Q: The target is the ribosomal processing cysteine protease Prp from Clostridia: MTSVTFFTKSGNLSGFEITGHSGFAGSGNDILCAALSAMTSLVATVMESSGVRHTFETDENIPKALLLTKDTTRITENLLSGLYREVLELAKEYPKHIRVEKREYHKGVN

The starting nanobody, numbered sequentially, is: DVQLVESGGGLVQPGGSLRLSCAASESLSKYRLIAWYRQGPGEQRELVAVISSLGLAAYADSVKGRFTISRDNAKNMVYLLMSNLRPEDTAVYYCNRGPDGPWGQGTQVTVSS

Predicted structure:
Amino acid sequence: MTSVTFFTKSGNLSGFEITGHSGFAGSGNDILCAALSAMTSLVATVMESSGVRHTFETDENIPKALLLTKDTTRITENLLSGLYREVLELAKEYPKHIRVEKREYHKGVN
Amino acid sequence: DVQLVESGGGLVQPGGSLRLSCAASESLSKYRLIAWYRQGPGEQRELVAVISSLGLAAYADSVKGRFTISRDNAKNMVYLLMSNLRPEDTAVYYCNRGPDGPWGQGTQVTVSS
Repeated sequence: MTSVTFFTKSGNLSGFEITGHSGFAGSGNDILCAALSAMTSLVATVMESSGVRHTFETDENIPKALLLTKDTTRITENLLSGLYREVLELAKEYPKHIRVEKREYHKGVN
Repeated sequence: DVQLVESGGGLVQPGGSLRLSCAASESLSKYRLIAWYRQGPGEQRELVAVISSLGLAAYADSVKGRFTISRDNAKNMVYLLMSNLRPEDTAVYYCNRGPDGPWGQGTQVTVSS
């Protein structure tokens, strides 16, 4: 099961976290992990080229991707909203494999 | 569940090119992800490439820059264009939509010097 959490600050999307599950023992063969990695890398690339202040961390040993924006802008809202909608569609098609939620981000949580 | 039938495999020399086809039994627009896998002799099946319904693609490191996945929703087809083929690309190639889907017969690609 892959968990995708989208973070909000004051009602605006501000980041996401993706955590893997027991299926990562074959992570090179996981179509969903490959697709999510491509989508999140695209989001991070566009933020970087647009001068959007953010951090992006990944870890293959603890299957995890974490993106946090420093500021809320039109660019960050559009990118994160687009990713959120796409991940929701994946969760509809693969309900046994992807779980999606939103929650308010609190510094020092997780 | 959608039926996916692979074709286009064959014998090719190193450095050659080949295009694999994946024919779907129903509209591909219904499915967000389609991928190509391969399984070499005595090896586990490995993911080669994936494409989203909007055309976003990802590749295994071993094939990046050499292989291109594409989809044509109007023809219900997914393709894998393989260029600069190497002997280690020898495998049975499969297309599939996810871990729960059934596997087809695949199509054999043999790259021999």

A: Every structure and effect here is computed, not measured.

Q: The first mutant is L56E/A57Y, in CDR2. The binder's Leu56 rests against the target's Ala38 and Met39, and Ala57 grazes Ala38. Is it a predicted improvement or regression?

A: A large regression, with no reliable pose. A charge probably suits this nonpolar helix face poorly, though the bulky tyrosine could also be responsible.

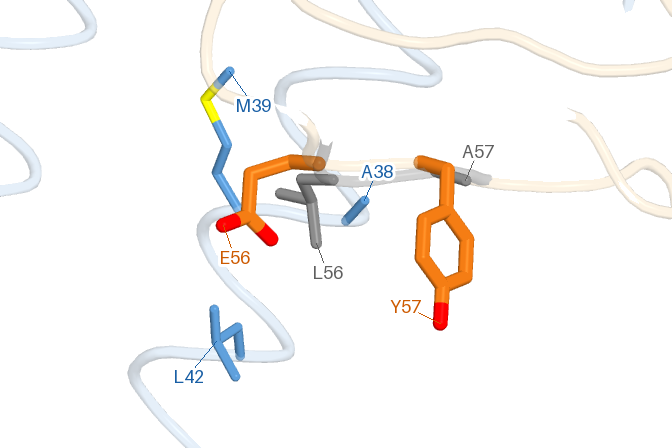
L56E/A57Y overlaid on the earlier pose near target Ala38, Met39 and Leu42, with old side chains gray, new ones orange and target residues blue. Each close-up shows one of several predicted models, with close polar atoms joined by dashes; a bond that most other predictions lack is treated as absent in the text.

Q: In CDR1, Tyr31 brushes the target's Glu93, while Leu33 nestles among its Ile31, Leu32, Ala35, Leu90 and Tyr94. Would I regret ordering Y31K/L33P?

A: Not really; predicted binding is about unchanged. Lys31 meets target Glu89 and Glu93, and Pro33 keeps the patch except Leu32. The binder's Arg32 moves its salt bridge from Glu86 to Glu93, so gains and losses may cancel.

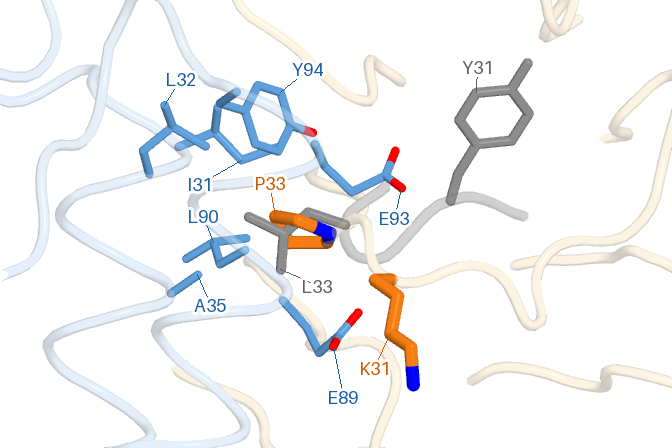
Y31K/L33P near target Ile31, Leu90, Glu93 and Tyr94.

Q: In CDR3, Gly98 skims the target's Ile31 and Asp100 hydrogen-bonds to its His97. Would you expect G98I/D100E to loosen the hold?

A: No, the modelled hold is similar. Glu100 keeps that bond and reaches target Phe24, and the binder's Pro99 meets Ile31, but Ile98 finds no steady partner. The starting sequence remains the working design.

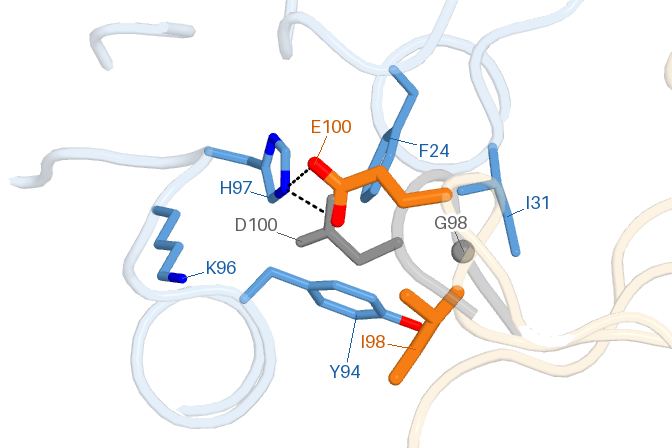
G98I/D100E near target Phe24, Ile31 and His97.

Q: Ala58 in CDR2 lightly touches the target's Ala34 and Ala38, as Gly98 does its Ile31. What's the verdict on A58N/G98L?

A: Favourable: predicted binding improves, and both swaps enter the working design. Asn58 hydrogen-bonds to the backbone of Ala34 and lies against Ala38. Leu98 only grazes target Ile31 and Tyr94, while the binder's Pro99 meets Ile31. The new bond is a plausible cause, though not isolated.

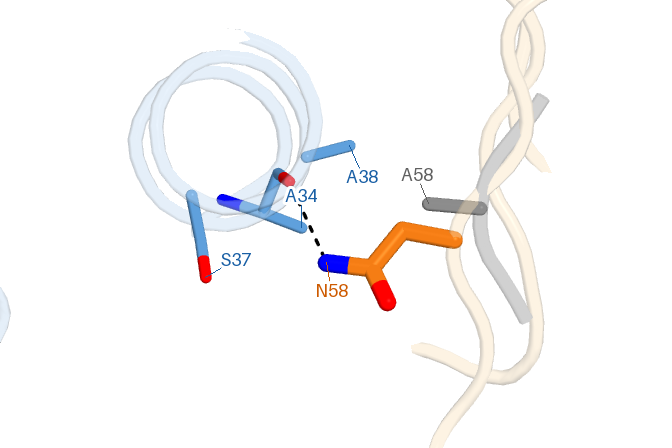
A58N beside target Ala34, Ser37 and Ala38.

Q: Arg97 in CDR3 forms a salt bridge with the target's Glu93 and a backbone hydrogen bond with its Tyr94. The binder's Asp100 now has no steady contact. Does R97F/D100T reduce affinity?

A: Yes, predicted affinity falls sharply, and no dependable pose emerges. A rigid nonpolar ring may fit badly beside Glu93, but Thr100 cannot be cleared.

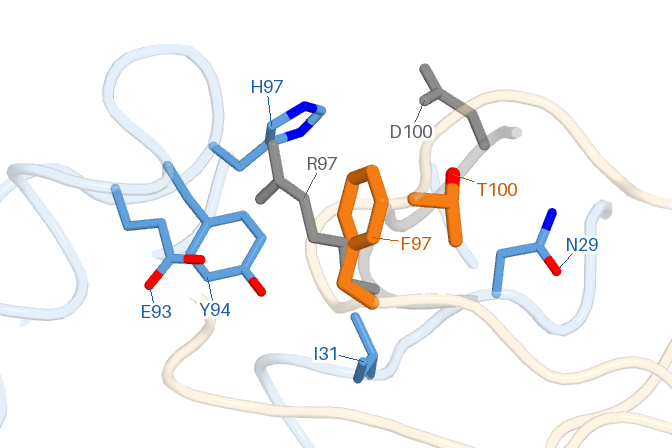
R97F/D100T overlaid on the earlier pose near target Glu93, Tyr94 and His97.

Q: Ser52 in CDR2 has no lasting contact, and Leu98 grazes the target's Ile31 and Tyr94. Does S52T/L98G improve binding?

A: Yes, in the prediction, and both swaps carry forward. Thr52 brushes target Ala35, the restored Gly98 keeps leucine's light contacts, and the binder's Asp100 regains its bond to His97. Leucine appears dispensable, but these small changes don't fully explain the gain.

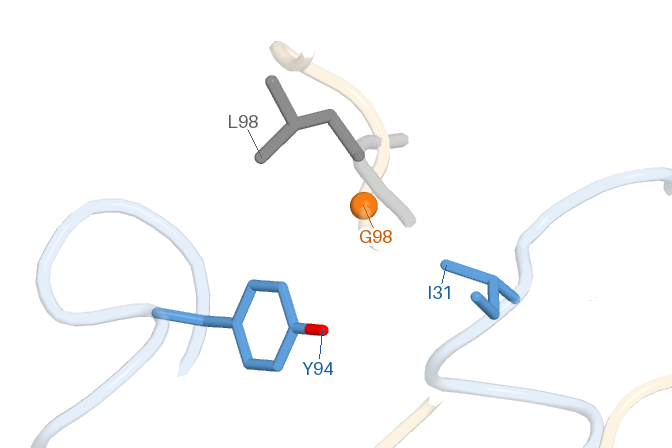
L98G beside target Ile31 and Tyr94.

Q: The binder's Ala35, just past CDR1's tip, sits against the target's Ile31, and Leu54 in CDR2 against its Glu86. Is A35L/L54F a step forward or back?

A: A large predicted step back, without a trustworthy pose. Both side chains grow, so crowding is possible at either site.

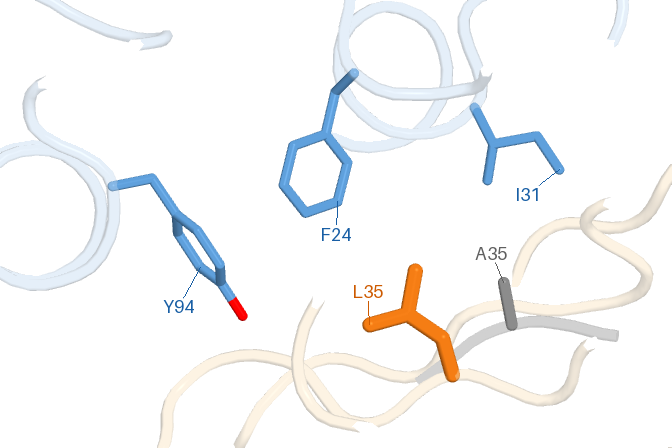
A35L near target Phe24, Ile31 and Tyr94.

Q: The binder's Ala57 skims target Ala38, and Pro99 in CDR3 leans on target Tyr94 and His97. Would I regret ordering A57T/P99Y?

A: No, computed binding improves, and this becomes the working design. Tyr99 hydrogen-bonds to target Asp30 and spreads across Asp30, Ile31, Leu32, Tyr94 and His97, although the binder's Asp100 loses its bond. Thr57 still just skims Ala38. The ring's wider reach may help, but the credit cannot be divided.

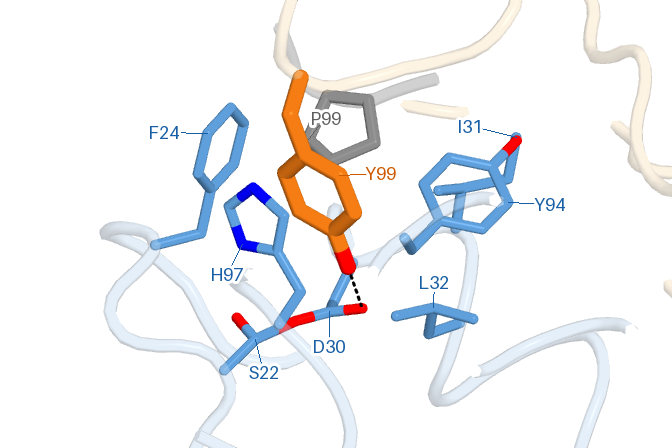
P99Y among target Asp30, Ile31, Leu32, Tyr94 and His97.

Q: The binder's Leu33 fills the nonpolar patch around target Leu90, and Thr57 brushes target Ala38. Would you expect L33F/T57R to loosen the hold?

A: Yes, greatly, and no credible pose is predicted. Phenylalanine may overfill a patch that accepts leucine or proline, or arginine may disturb CDR2.

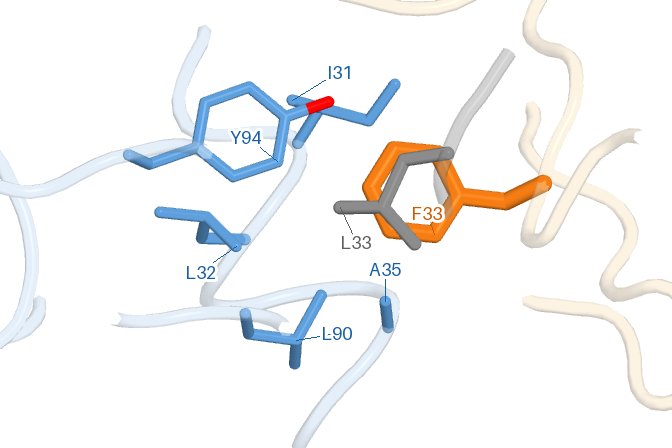
L33F among target Ile31, Leu32, Ala35, Leu90 and Tyr94.

Q: Arg32 in CDR1 forms salt bridges with target Glu86 and Glu89, touches Leu90 and Glu93, and has a backbone hydrogen bond with Glu93. Val50 in CDR2 meets target Ile31 and Ala34. What's the verdict on R32K/V50M?

A: Neutral; predicted binding holds steady. Lys32 keeps both bridges and the backbone bond, suggesting that either positive side chain serves. Met50 additionally reaches target Ala35, without evident benefit.

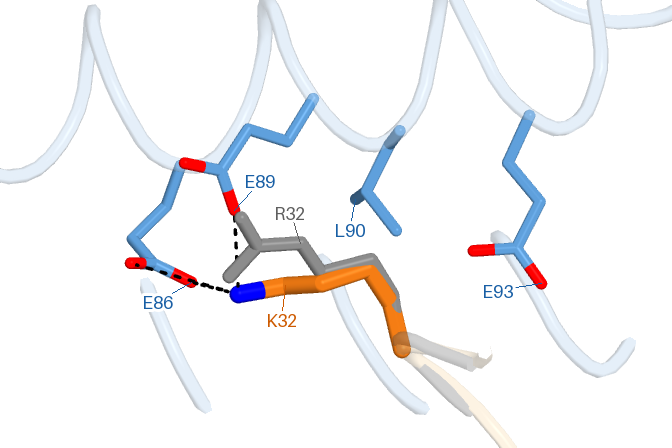
R32K beside target Glu86, Glu89, Leu90 and Glu93.

Q: With the binder's Leu33 in the target's Leu90 patch and Leu54 against its Glu86, does L33F/L54F reduce affinity?

A: Yes, severely in the model, leaving no reliable pose. Each phenylalanine has already appeared in a much weaker mutant. Bulk may be the trouble, but neither swap is tested alone.

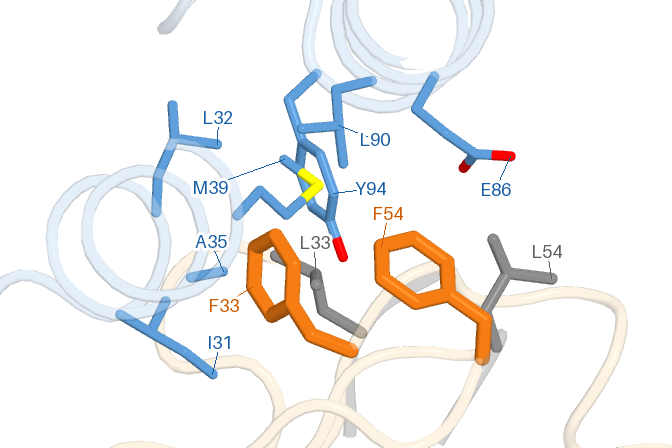
L33F/L54F near target Ile31, Met39, Glu86, Leu90 and Tyr94.

Q: The binder's Leu54 touches target Glu86, while Arg97 bonds with target Glu93 and Tyr94. Does L54A/R97K improve binding?

A: No, the prediction is roughly neutral. Ala54 loses steady contact, and Lys97 keeps the backbone bond with Tyr94 but drops the salt bridge. Neither lost contact seems essential, so the earlier trouble with Phe97 probably involves more than that bridge.

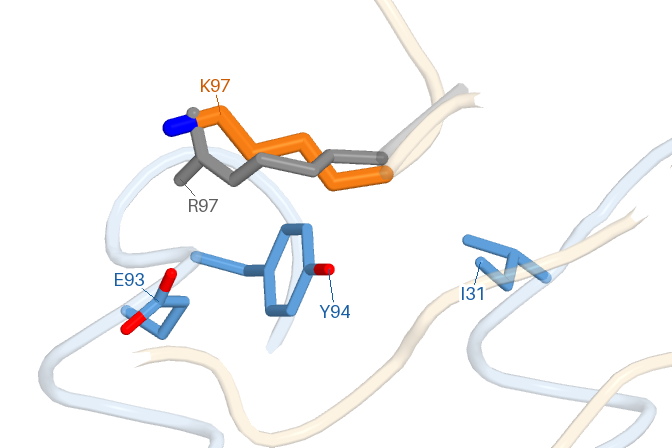
R97K near target Ile31, Glu93 and Tyr94.

Q: The binder's Tyr99 bonds to target Asp30 and covers the patch from Ile31 to His97, while Leu54 meets target Glu86. Is L54T/Y99A an improvement or a regression?

A: Neither; it is predicted to perform on par. Thr54 grazes Glu86 and Ala99 keeps only His97. Tyrosine's broad contacts apparently matter less than they look, and contacts alone leave the earlier gain unexplained.

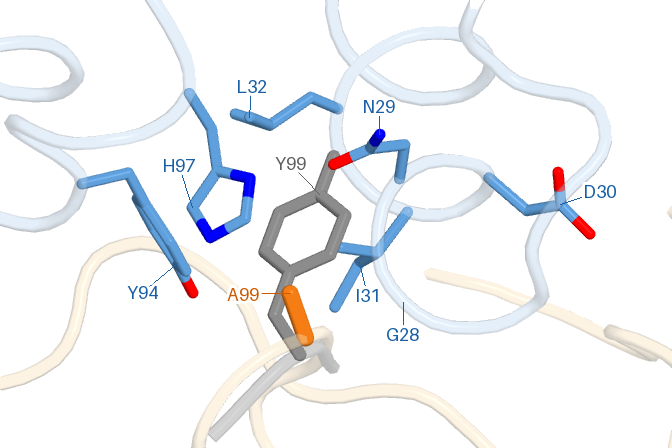
Y99A near target Asp30, Ile31, Tyr94 and His97.

Q: The binder's Leu56 now covers target Ala38, Met39 and Leu42, and Tyr99 still spans Asp30 to His97. Would I regret ordering L56S/Y99A?

A: Probably; predicted binding gets much worse. Ser56 only brushes Ala38 and Leu42, and Ala99 touches just Tyr94. The binder's Leu47 loses its packing against target Asn29, and Asn58 shifts from Ala38 to Ala34. Since Ala99 is tolerated alongside Thr54, lost nonpolar cover at 56 is the likelier cause.

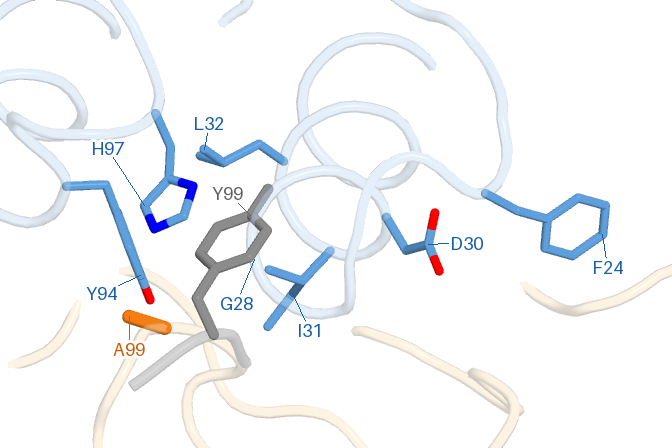
Y99A near target Phe24, Asp30, Tyr94 and His97.

Q: Would you expect L54M/L56P to loosen the hold, given that Leu54 meets the target's Glu86 and Leu56 its Ala38, Met39 and Leu42?

A: No, the expected hold is about the same. Met54 keeps Glu86, and Pro56 keeps Ala38 and Met39. The binder's Thr52 settles against target Ala35 and Met39 and Ser53 bonds to Glu86, while Arg32 loses its Glu89 bridge. Proline's nonpolar ring seems to supply cover that serine cannot.

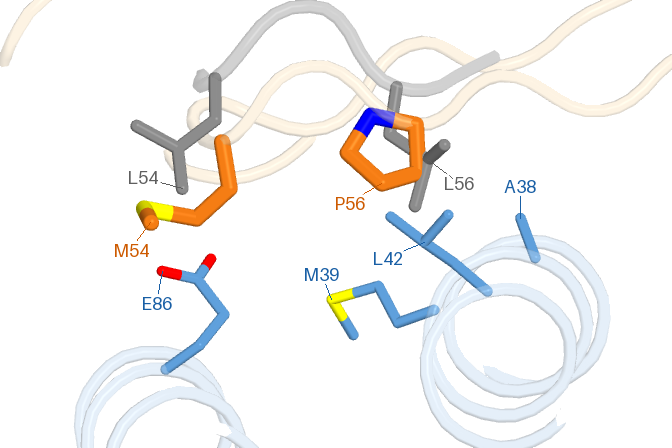
L54M/L56P beside target Ala38, Met39, Leu42 and Glu86.

Q: What's the verdict on L54Q/Y99M, replacing the leucine on target Glu86 and the tyrosine bonded to target Asp30?

A: Neutral again in the prediction. Gln54 skims Glu86, and Met99 touches only target Tyr94. Both positions appear to have considerable latitude.

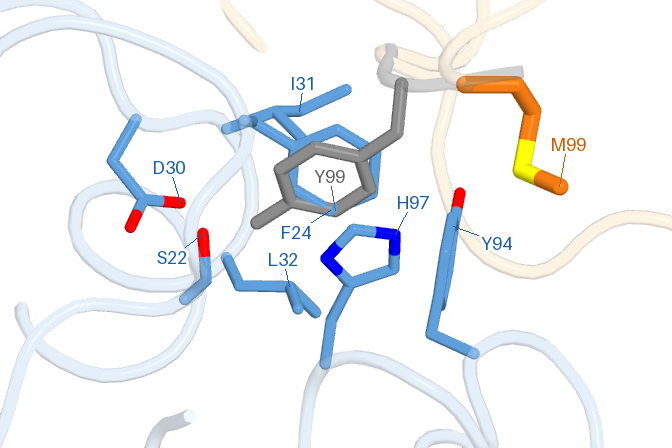
Y99M near target Asp30, Ile31, Tyr94 and His97.

Q: The binder's Leu56 covers target Ala38, Met39 and Leu42, and Thr57 grazes Ala38. Does L56R/T57M reduce affinity?

A: Yes, it reduces predicted affinity. Arg56 retains only Leu42, while Met57 grazes Ala38 as threonine did. That again suggests a preference for nonpolar residues at 56, though Met57 may contribute.

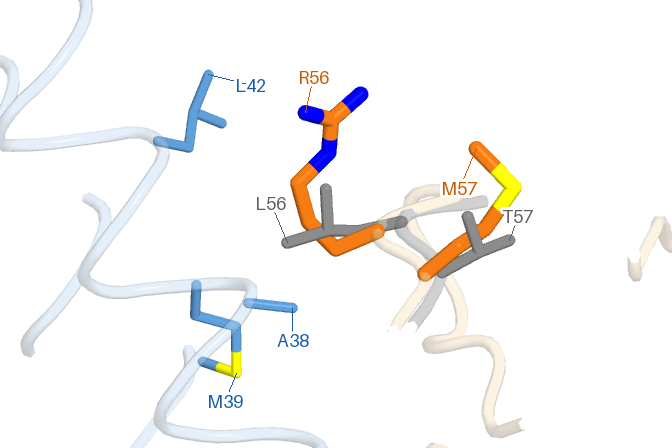
L56R/T57M beside target Ala38, Met39 and Leu42.

Q: Which design is best overall?

A: The working design, with S52T/A57T/A58N/P99Y, is predicted to bind far better than the start: DVQLVESGGGLVQPGGSLRLSCAASESLSKYRLIAWYRQGPGEQRELVAVITSLGLTNYADSVKGRFTISRDNAKNMVYLLMSNLRPEDTAVYYCNRGYDGPWGQGTQVTVSS

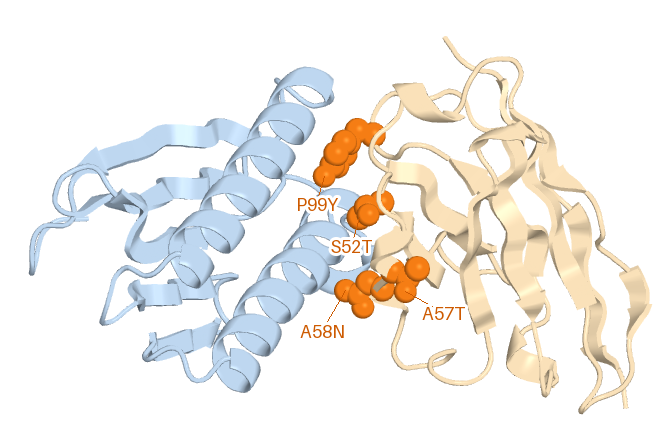
The final complex, with the target pale blue, the binder pale orange and side chains differing from the start as orange spheres.

Q: What does this target want from a binder?

A: The predictions favor compact nonpolar side chains, leucine or proline, at two binder positions: 33, against the target's Ile31, Ala35, Leu90 and Tyr94, and 56, against its Ala38 and Met39. They favor arginine or lysine at 32 and 97, facing the target's helical run of Glu86, Glu89 and Glu93.

The best model also has the binder's Ala35 and Val50 against target Ile31, framework Leu47 bonded to Asn29, and Asn58 bonded to Ala34's backbone. Threonines at 52 and 57 and tyrosine at 99 accompany gains, though 99 also accepts alanine or methionine, and 54 accepts varied nonaromatic residues.

The predictions chiefly disfavor polar or charged residues at 56. Phenylalanine at 33, 54 or 97, leucine at 35, and tyrosine or arginine at 57 also deserve caution, although each appears only alongside another swap.